# Shaping a nanobody against a glutaredoxin-like domain

One leucine stood out at this site, a greasy side chain on a helix just after a run of serines and aspartates. It belonged to our target, the glutaredoxin-like domain (DUF836) from Moraxella cuniculi.

The target sequence was: MSTILSPSTRLILAQLNTNKHLLSHAHPDGTQIIAEILACFTTTHAAKTWYLLGTDGCHLCQIATQTVNQALSIITNPPTLATLDLSDSSDLLLVDMLGSSIPILIANNRLLCYPFGLMDITQIINP

The binder, a nanobody, began as: DVQLVESGGGLVQPGGSLRLSCAASESIFGISTRAWYRQGPGEQRELVAVIKYDGRTRYADSVKGRFTISRDNAKNMVYLLMSNLRPEDTAVYYCNRLFREPWGQGTQVTVSS

Predicted starting complex, target first:
Amino acid sequence: MSTILSPSTRLILAQLNTNKHLLSHAHPDGTQIIAEILACFTTTHAAKTWYLLGTDGCHLCQIATQTVNQALSIITNPPTLATLDLSDSSDLLLVDMLGSSIPILIANNRLLCYPFGLMDITQIINP
Amino acid sequence: DVQLVESGGGLVQPGGSLRLSCAASESIFGISTRAWYRQGPGEQRELVAVIKYDGRTRYADSVKGRFTISRDNAKNMVYLLMSNLRPEDTAVYYCNRLFREPWGQGTQVTVSS
């Protein structure tokens, strides 16, 4: 399978290299973009799951995990935080497009590219 | 604070083979997902092969069955064995951790009859 990503999704994701905040707010195509990204991975998690997209040997991914867990610790009935390794993507185009932006938090129809802090995550929780 | 040295490139005839090597100065590379990229004349850099710490590999469709990525964690080395080379494989080849800058100078592979 050479690509899962639609042409429109590819156009939008290509903009992340120059605008890392493009999907940190509600986007008309956000649901579709995230669904296509997640389709590149084996995801069978229950509803109400957030994903941290990273890779092995990534110190920033460890920091990002700690920051997200801190934000989730204050939420009643929080989502599950699951990790995905970008190198596991079935579509290598996704690896090329997102590689400079990891760690990435995929949550509440948003895509937060590192750097992000507790304030950025709480805005996703309470937009 | 990380030095990456690519080597092993050269001029080869179509159908030939080359083995590229990637040395890294820092132990963090020994636990990281490693990758080979290439950039042909007038082209954008593209991901060619990936090898995870546990040895699992991924390849671009254009090189599947012809290229083999491997690693020696004790020596902090990554290799790319290229077989049945074609003129379109002509490029500068770069190694790195997945998704990192800076890039090394690369090693030139030229496939021509």
């Amino acid at each position: 399978m050479s690509t899962i990503l639609s042409p429109s999704t590819r156009l939008i994701l290509a903009q992340l290299n120059t605008n890392k905040h493009l999907l940190s707010h509600a986007h008309p195509d956000g649901t579709q973009i995230i669904a296509e990204i997640l389709a590149c991975f084996t995801t069978t998690h229950a509803a109400k799951t957030w994903y941290l997209l990273g890779t092995d040997g990534c110190h920033l991914c460890q920091i990002a995990t700690q920051t997200v867990n801190q934000a989730l610790s204050i939420i009643t009935n929080p989502p599950t935080l699951a990790t995905l390794d970008l190198s596991d993507s079935s579509d290598l185009l996704l690896v090329d497009m997102l590689g400079s932006s990891i760690p990435i938090l995929i949550a509440n129809n948003r895509l937060l590219c590192y750097p992000f802090g507790l304030m950025d995550i709480t805005q996703i929780i309470n937009p | 604070d990380v030095q990456l040295v690519e080597s092993g490139g050269g001029l080869v005839q179509p159908g030939g083979s080359l083995r590229l090597s990637c040395a890294a100065s820092e132990s963090i590379f020994g636990i990281s997902t490693r990758a080979w990229y290439r950039q042909g004349p007038g082209e954008q850099r593209e991901l060619v092969a990936v090898i995870k710490y546990d040895g699992r590999t991924r390849y671009a469709d254009s090189v599947k069955g012809r290229f083999t990525i491997s690693r020696d964690n004790a020596k902090n080395m990554v290799y790319l064995l290229m077989s049945n080379l074609r003129p379109e494989d002509t490029a500068v080849y770069y190694c790195n951790r997945l998704f990192r800058e800076p890039w090394g100078q690369g090693t030139q592979v030229t496939v021509s009859s």

All structures and changes in binding came from a computer model's assessment of predicted interfaces, and none was measured. Each step altered the parent, meaning the best design so far. Positions were numbered sequentially along each chain, without an antibody numbering scheme.

## Step 1

The starting binder had no reliable placement on the target, and so no contacts to describe. It received S to T at position 32 in CDR1, V to L at position 50 in CDR2, and R to L at position 100 in CDR3. Together these were predicted to stabilize the complex, and the variant became the parent. Of the new residues, only L50 made steady contact, against the target's L92. Leucine meeting leucine may have helped, though its share could not be separated.

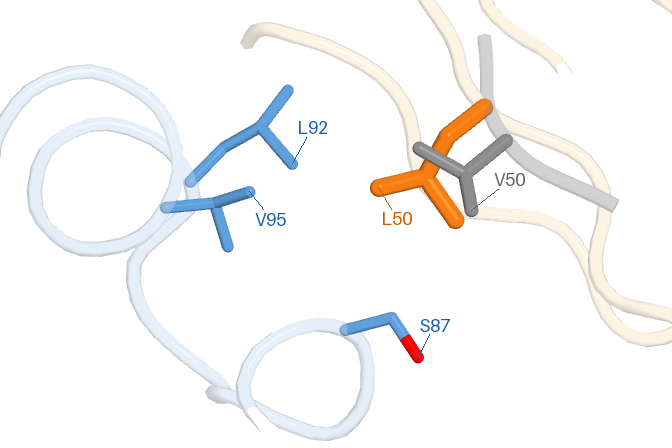
V to L at position 50, with the old side chain gray, the new one orange, and target S87, L92 and V95 blue. Dashes in these pictures mark polar contacts in a single prediction; only those that persist from model to model count as bonds in the text.

## Step 2

In CDR3 came L to N at position 98 and F to S at position 99. The leucine had rested on target S87 and V95, the phenylalanine on target G99. The pair was predicted to destabilize the complex greatly and was dropped. The binder could no longer be placed reliably, perhaps because the loop had lost hydrophobic surface.

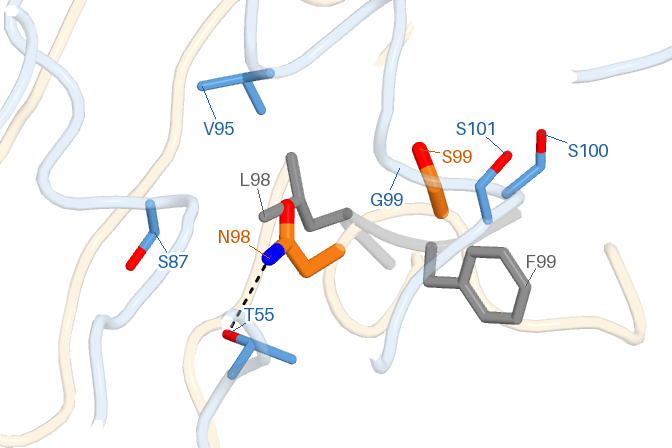
L to N at position 98 and F to S at position 99, near target S87, V95 and G99.

## Step 3

Next were Y to K at position 53 in CDR2, which had lacked a steady partner, and F to T at position 99, which had lain against target G99. The prediction was a more stable complex, and both were kept. K53 only brushed target D56, as T99 did target G99. Elsewhere, hydrogen bonds appeared from the backbone of binder L47 to target D96, and from binder R58 to the backbone of target S87, suggesting better seating overall. Evidently position 99 could do without a ring.

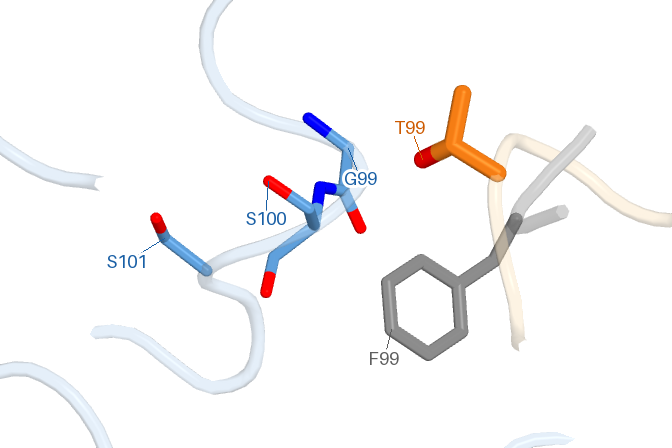
F to T at position 99, beside target G99, S100 and S101.

## Step 4

L to K at position 50 replaced a leucine that now lightly touched target L92 and V95. A large destabilization was predicted, so the parent stayed. No dependable binding mode emerged, plausibly because a charge is costly to bury against hydrophobic side chains.

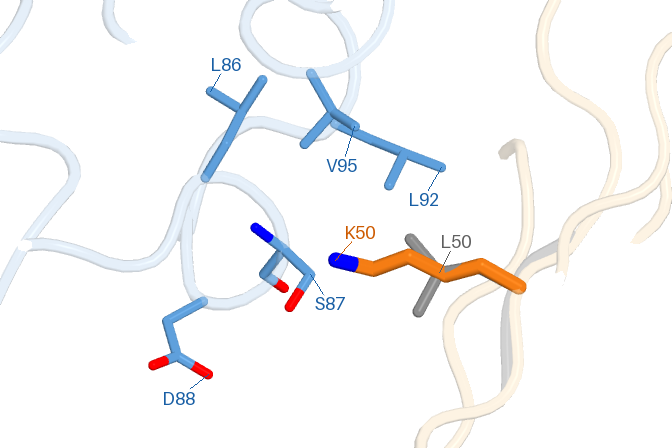
L to K at position 50, laid onto the parent's pose, with target S87, L92 and V95.

## Step 5

R to F at position 58 in CDR2 removed an arginine that leaned on target L92 and hydrogen-bonded to the target backbone at S87, S89 and S90. This was predicted to destabilize the complex severely and was discarded. The binder's placement became uncertain. A phenylalanine side chain cannot make those bonds, which probably mattered.

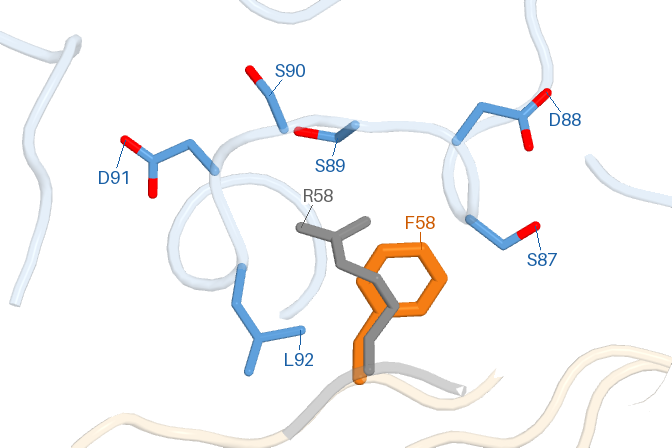
R to F at position 58, alongside target S87 through L92.

## Step 6

L to Y at position 98 changed the residue lying on target S87 and V95. The model predicted a far less stable complex, and leucine remained. The tyrosine contacted target T55, L86, S87 and V95, even hydrogen-bonding to T55, but binder T33 lost its backbone bond to target D56. The bulky ring may have won its contacts by displacing CDR1.

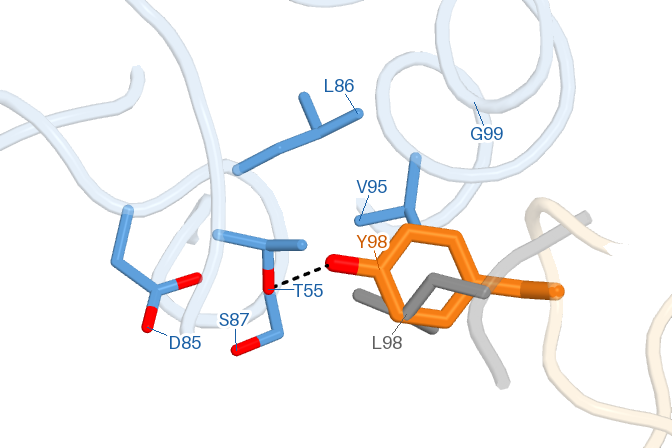
L to Y at position 98, among target T55, L86, S87 and V95.

## Step 7

In CDR1, T to R at position 32 replaced a threonine that grazed target D56 and G57. It was predicted to destabilize the complex and was left behind. The arginine lay against target G57 and bonded to its backbone, while binder D61 reached target M1. These gains did not explain the result.

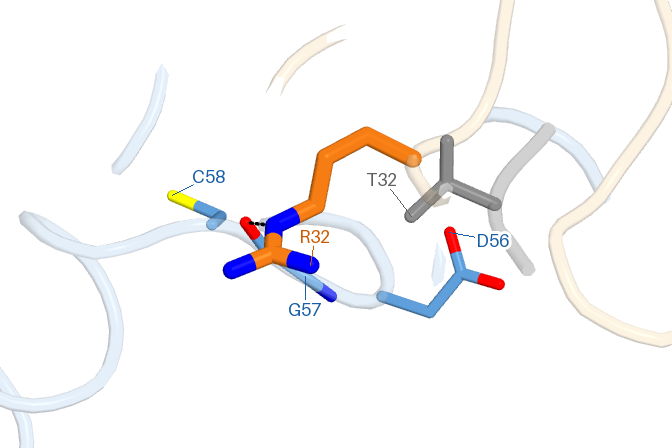
T to R at position 32, near target D56, G57 and C58.

## Step 8

L to I at position 98 reshaped the side chain touching target S87 and V95. Stabilization of the complex was predicted, making this the new parent. Isoleucine kept those partners and added target T55 and L86. Binder T33 settled against target S87 and binder L100 against target G99, although binder R58 lost its bond to the S87 backbone. Since isoleucine and leucine are equal in size, branching nearer the backbone probably gave the better fit.

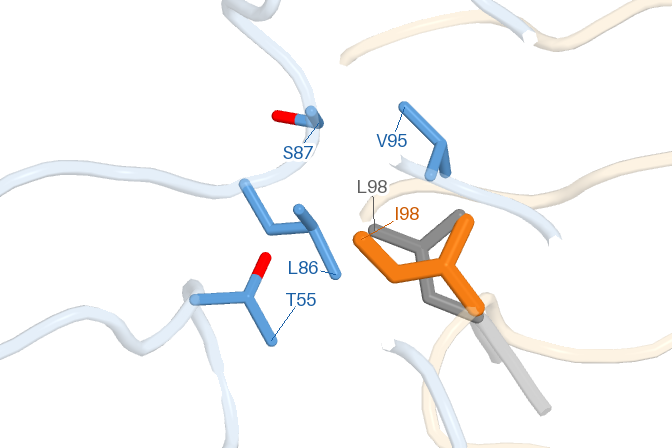
L to I at position 98, with target T55, L86, S87 and V95.

## Step 9

CDR2 received L to H at position 50 and Y to H at position 59. The leucine had pressed on target L92, which the tyrosine only skimmed. The combination was predicted to destabilize the complex sharply and was set aside. H50 instead met target S87 and bonded to its backbone, binder T33 lost its packing there, and H59 still skimmed L92. A hydrogen bond may have been a poor exchange for hydrophobic contact.

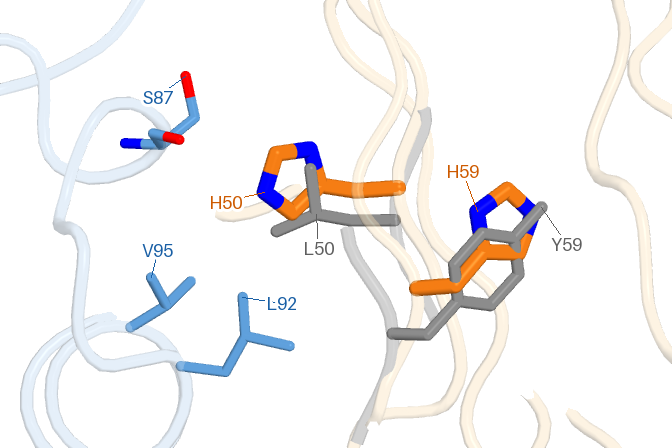
L to H at position 50 and Y to H at position 59, near target S87, L92 and V95.

## Step 10

This step combined T to N at position 32, T to Y at position 33, and L to V at position 100. T32 had touched target D56, T33 had hydrogen-bonded to it while resting on target S87, and L100 had met target G99. The complex was predicted to be much less stable, and the parent stood. N32 gained a bond to target S87 and Y33 lay on target T55 and S87, but V100 had no steady partner. Hydrogen bonds to target D56, G57 and D96 vanished, possibly through crowding by the tyrosine.

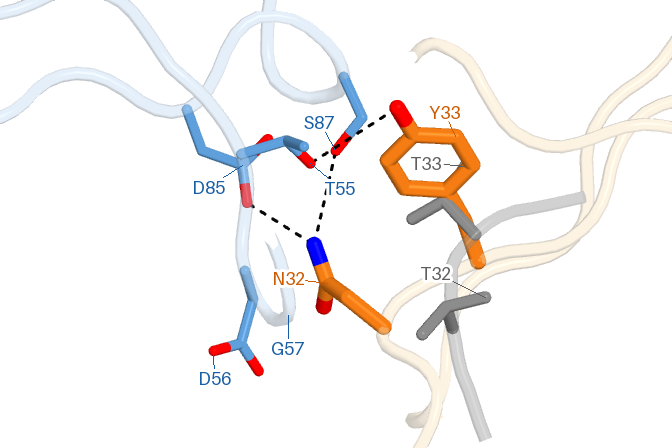
T to N at position 32 and T to Y at position 33, with target T55, D56 and S87.

## Step 11

Y to I at position 59, which had just reached target L92, came with I to D at position 98, which had sat among target T55, L86, S87 and V95. Strong destabilization was predicted, and neither was kept. The binder had no trustworthy placement. Burying a carboxylate at 98 was the likelier cause, though it was not tested alone.

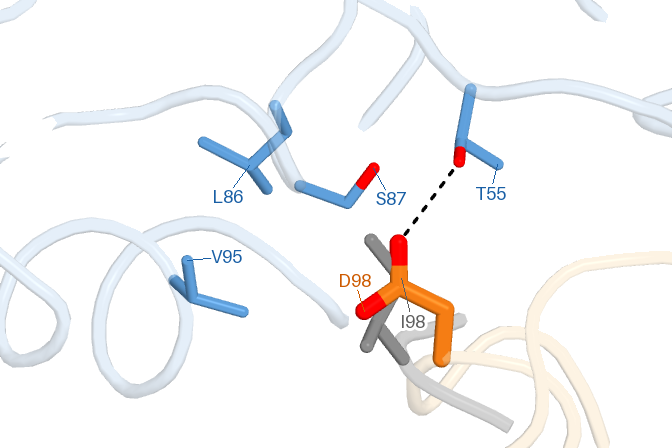
I to D at position 98, amid target T55, L86, S87 and V95.

## Step 12

T to Y at position 33 was paired with R to N at position 56 in CDR2. The threonine had bonded to target D56 and touched S87, while the arginine had formed a salt bridge with target D88. These were predicted to destabilize the complex heavily and were rejected. Y33 still touched target S87, but its bonds to D56 were gone, and N56 found no steady partner. Either polar loss could have contributed.

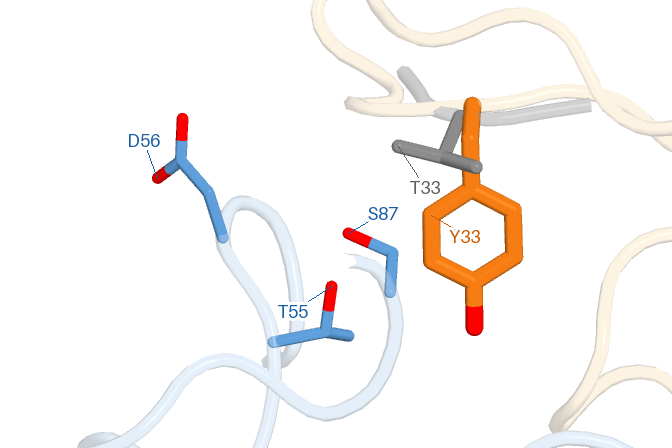
T to Y at position 33, beside target T55, D56 and S87.

## Step 13

R to T at position 97 in CDR3 replaced a residue hydrogen-bonded to the backbone of target G57. Predicted stability was essentially unchanged, so the parent was retained. T97 made no lasting contact and binder T33 lost its bonds to target D56, but a new salt bridge from binder R45 to target D96 may have compensated.

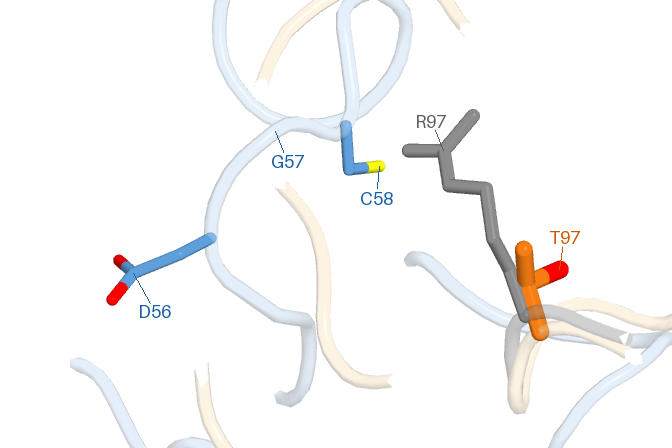
R to T at position 97, near target D56, G57 and C58.

## Step 14

L to V at position 50 restored the starting residue where leucine had rested on target L92. The reversal was predicted to destabilize the complex and went no further. Valine scarcely reached L92, suggesting that it was too short.

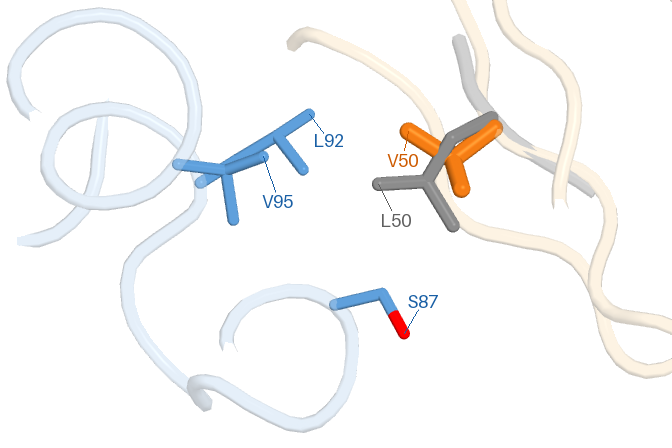
L to V at position 50, with target S87, L92 and V95.

## Step 15

L to I at position 50 altered the same contact with target L92. This was predicted to leave the complex about as stable, and leucine stayed. Isoleucine leaned on target V95 instead, apparently trading one hydrophobic partner for another.

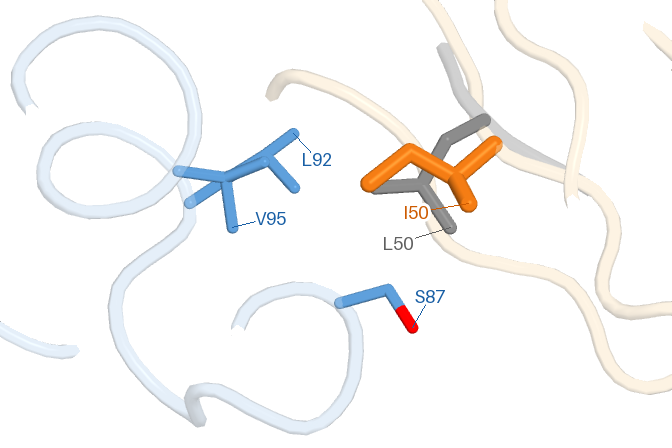
L to I at position 50, beside target S87, L92 and V95.

## Step 16

Here came T to H at position 32, K to Y at position 52 in CDR2, and I to T at position 98. T32 had touched target D56, K52 had bonded to target S87 and paired with D88, and I98 had nestled among target T55, L86, S87 and V95. The trio was predicted to destabilize the complex greatly and was dropped. With no reliable structure, I could not distinguish the cost of lost charge from that of lost packing.

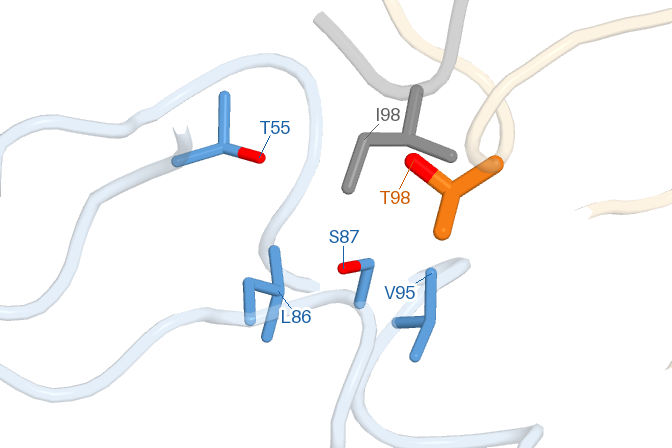
I to T at position 98, among target T55, L86, S87 and V95.

## Step 17

R to N at position 58 replaced an arginine that by now bonded to the target backbone at D88 and S89 and lay on target L92. The substitution was predicted to stabilize the complex and was carried forward. Asparagine preserved the S89 bond and the L92 contact, perhaps with less flexibility to surrender on binding.

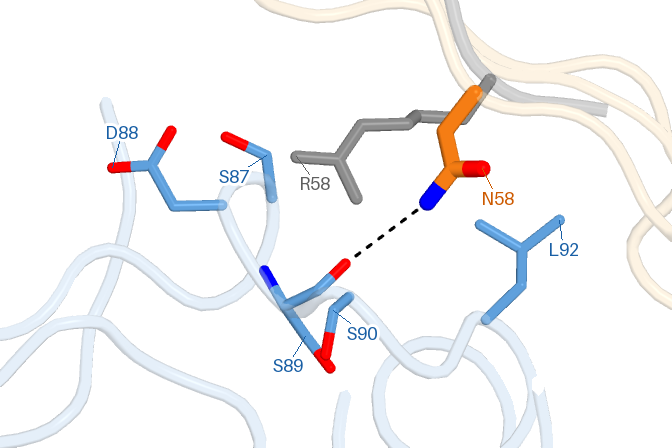
R to N at position 58, near target D88, S89 and L92.

## Step 18

G to R at position 30 in CDR1 accompanied L to G at position 100. The glycine had lacked steady contact, and the leucine had only brushed target D96 and S100. A more stable complex was predicted, giving a new parent. Neither new residue engaged the target steadily, so the effect was probably indirect. Binder I31 now met target G57, and binder T33 bonded to target S87. Binder K52 rested on S87 but lost its bond there and a salt bridge to target D85.

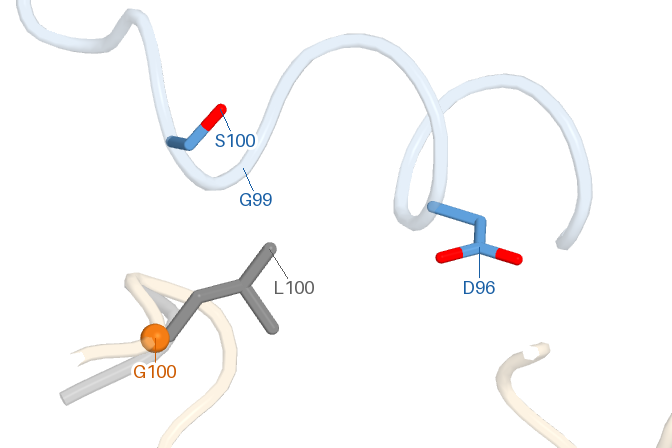
L to G at position 100, with target D96, G99 and S100.

## Step 19

L to S at position 50 replaced a side chain spanning target L92 and V95. It was predicted to destabilize the complex and was not adopted. Serine hardly touched L92, and although binder K52 regained its bonds to target D85 and S87, these apparently could not replace the hydrophobic packing.

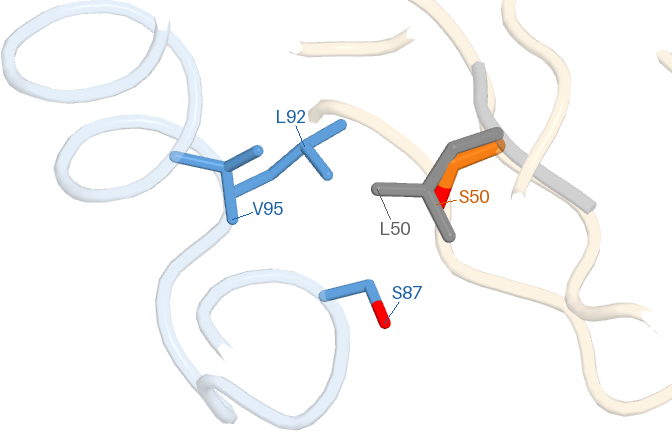
L to S at position 50, near target S87, L92 and V95.

## What the target wanted

The best design came from step 18: DVQLVESGGGLVQPGGSLRLSCAASESIFRITTRAWYRQGPGEQRELVALIKKDGRTNYADSVKGRFTISRDNAKNMVYLLMSNLRPEDTAVYYCNRITGEPWGQGTQVTVSS

It differed from the start by R30, T32, L50, K53, N58, I98, T99 and G100. Its interface was modelled with confidence, and its complex was predicted to be far more stable.

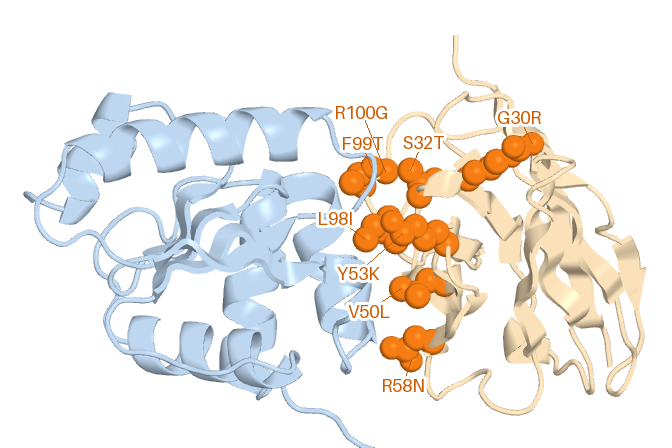
The whole final complex, with the target pale blue, the binder pale orange, and side chains that differ from the start as orange spheres.

The predictions favored a hydrophobic center of well-fitted aliphatic side chains: isoleucine at binder position 98 against target T55, L86, S87 and V95, and leucine or isoleucine at 50 by target L92 and V95. The binder's framework L47 joined that patch and bonded through its backbone to target D96.

Around this center they favored polar residues, with asparagine at binder position 58 for the target's S89 backbone and a small threonine at 33 for target S87. Binder K52 and R56 paired with target D88, and binder K53 with target D56, though none of these charges was tested alone.

The predictions argued against short or polar residues at binder position 50, tyrosine at 98, phenylalanine at 58 and arginine at 32. Small polar or acidic residues at 98 and tyrosine at 33 also fared badly, although only tried in combinations. Extra contacts alone did not ensure a predicted gain, and a side chain's shape and chemistry seemed to count for more.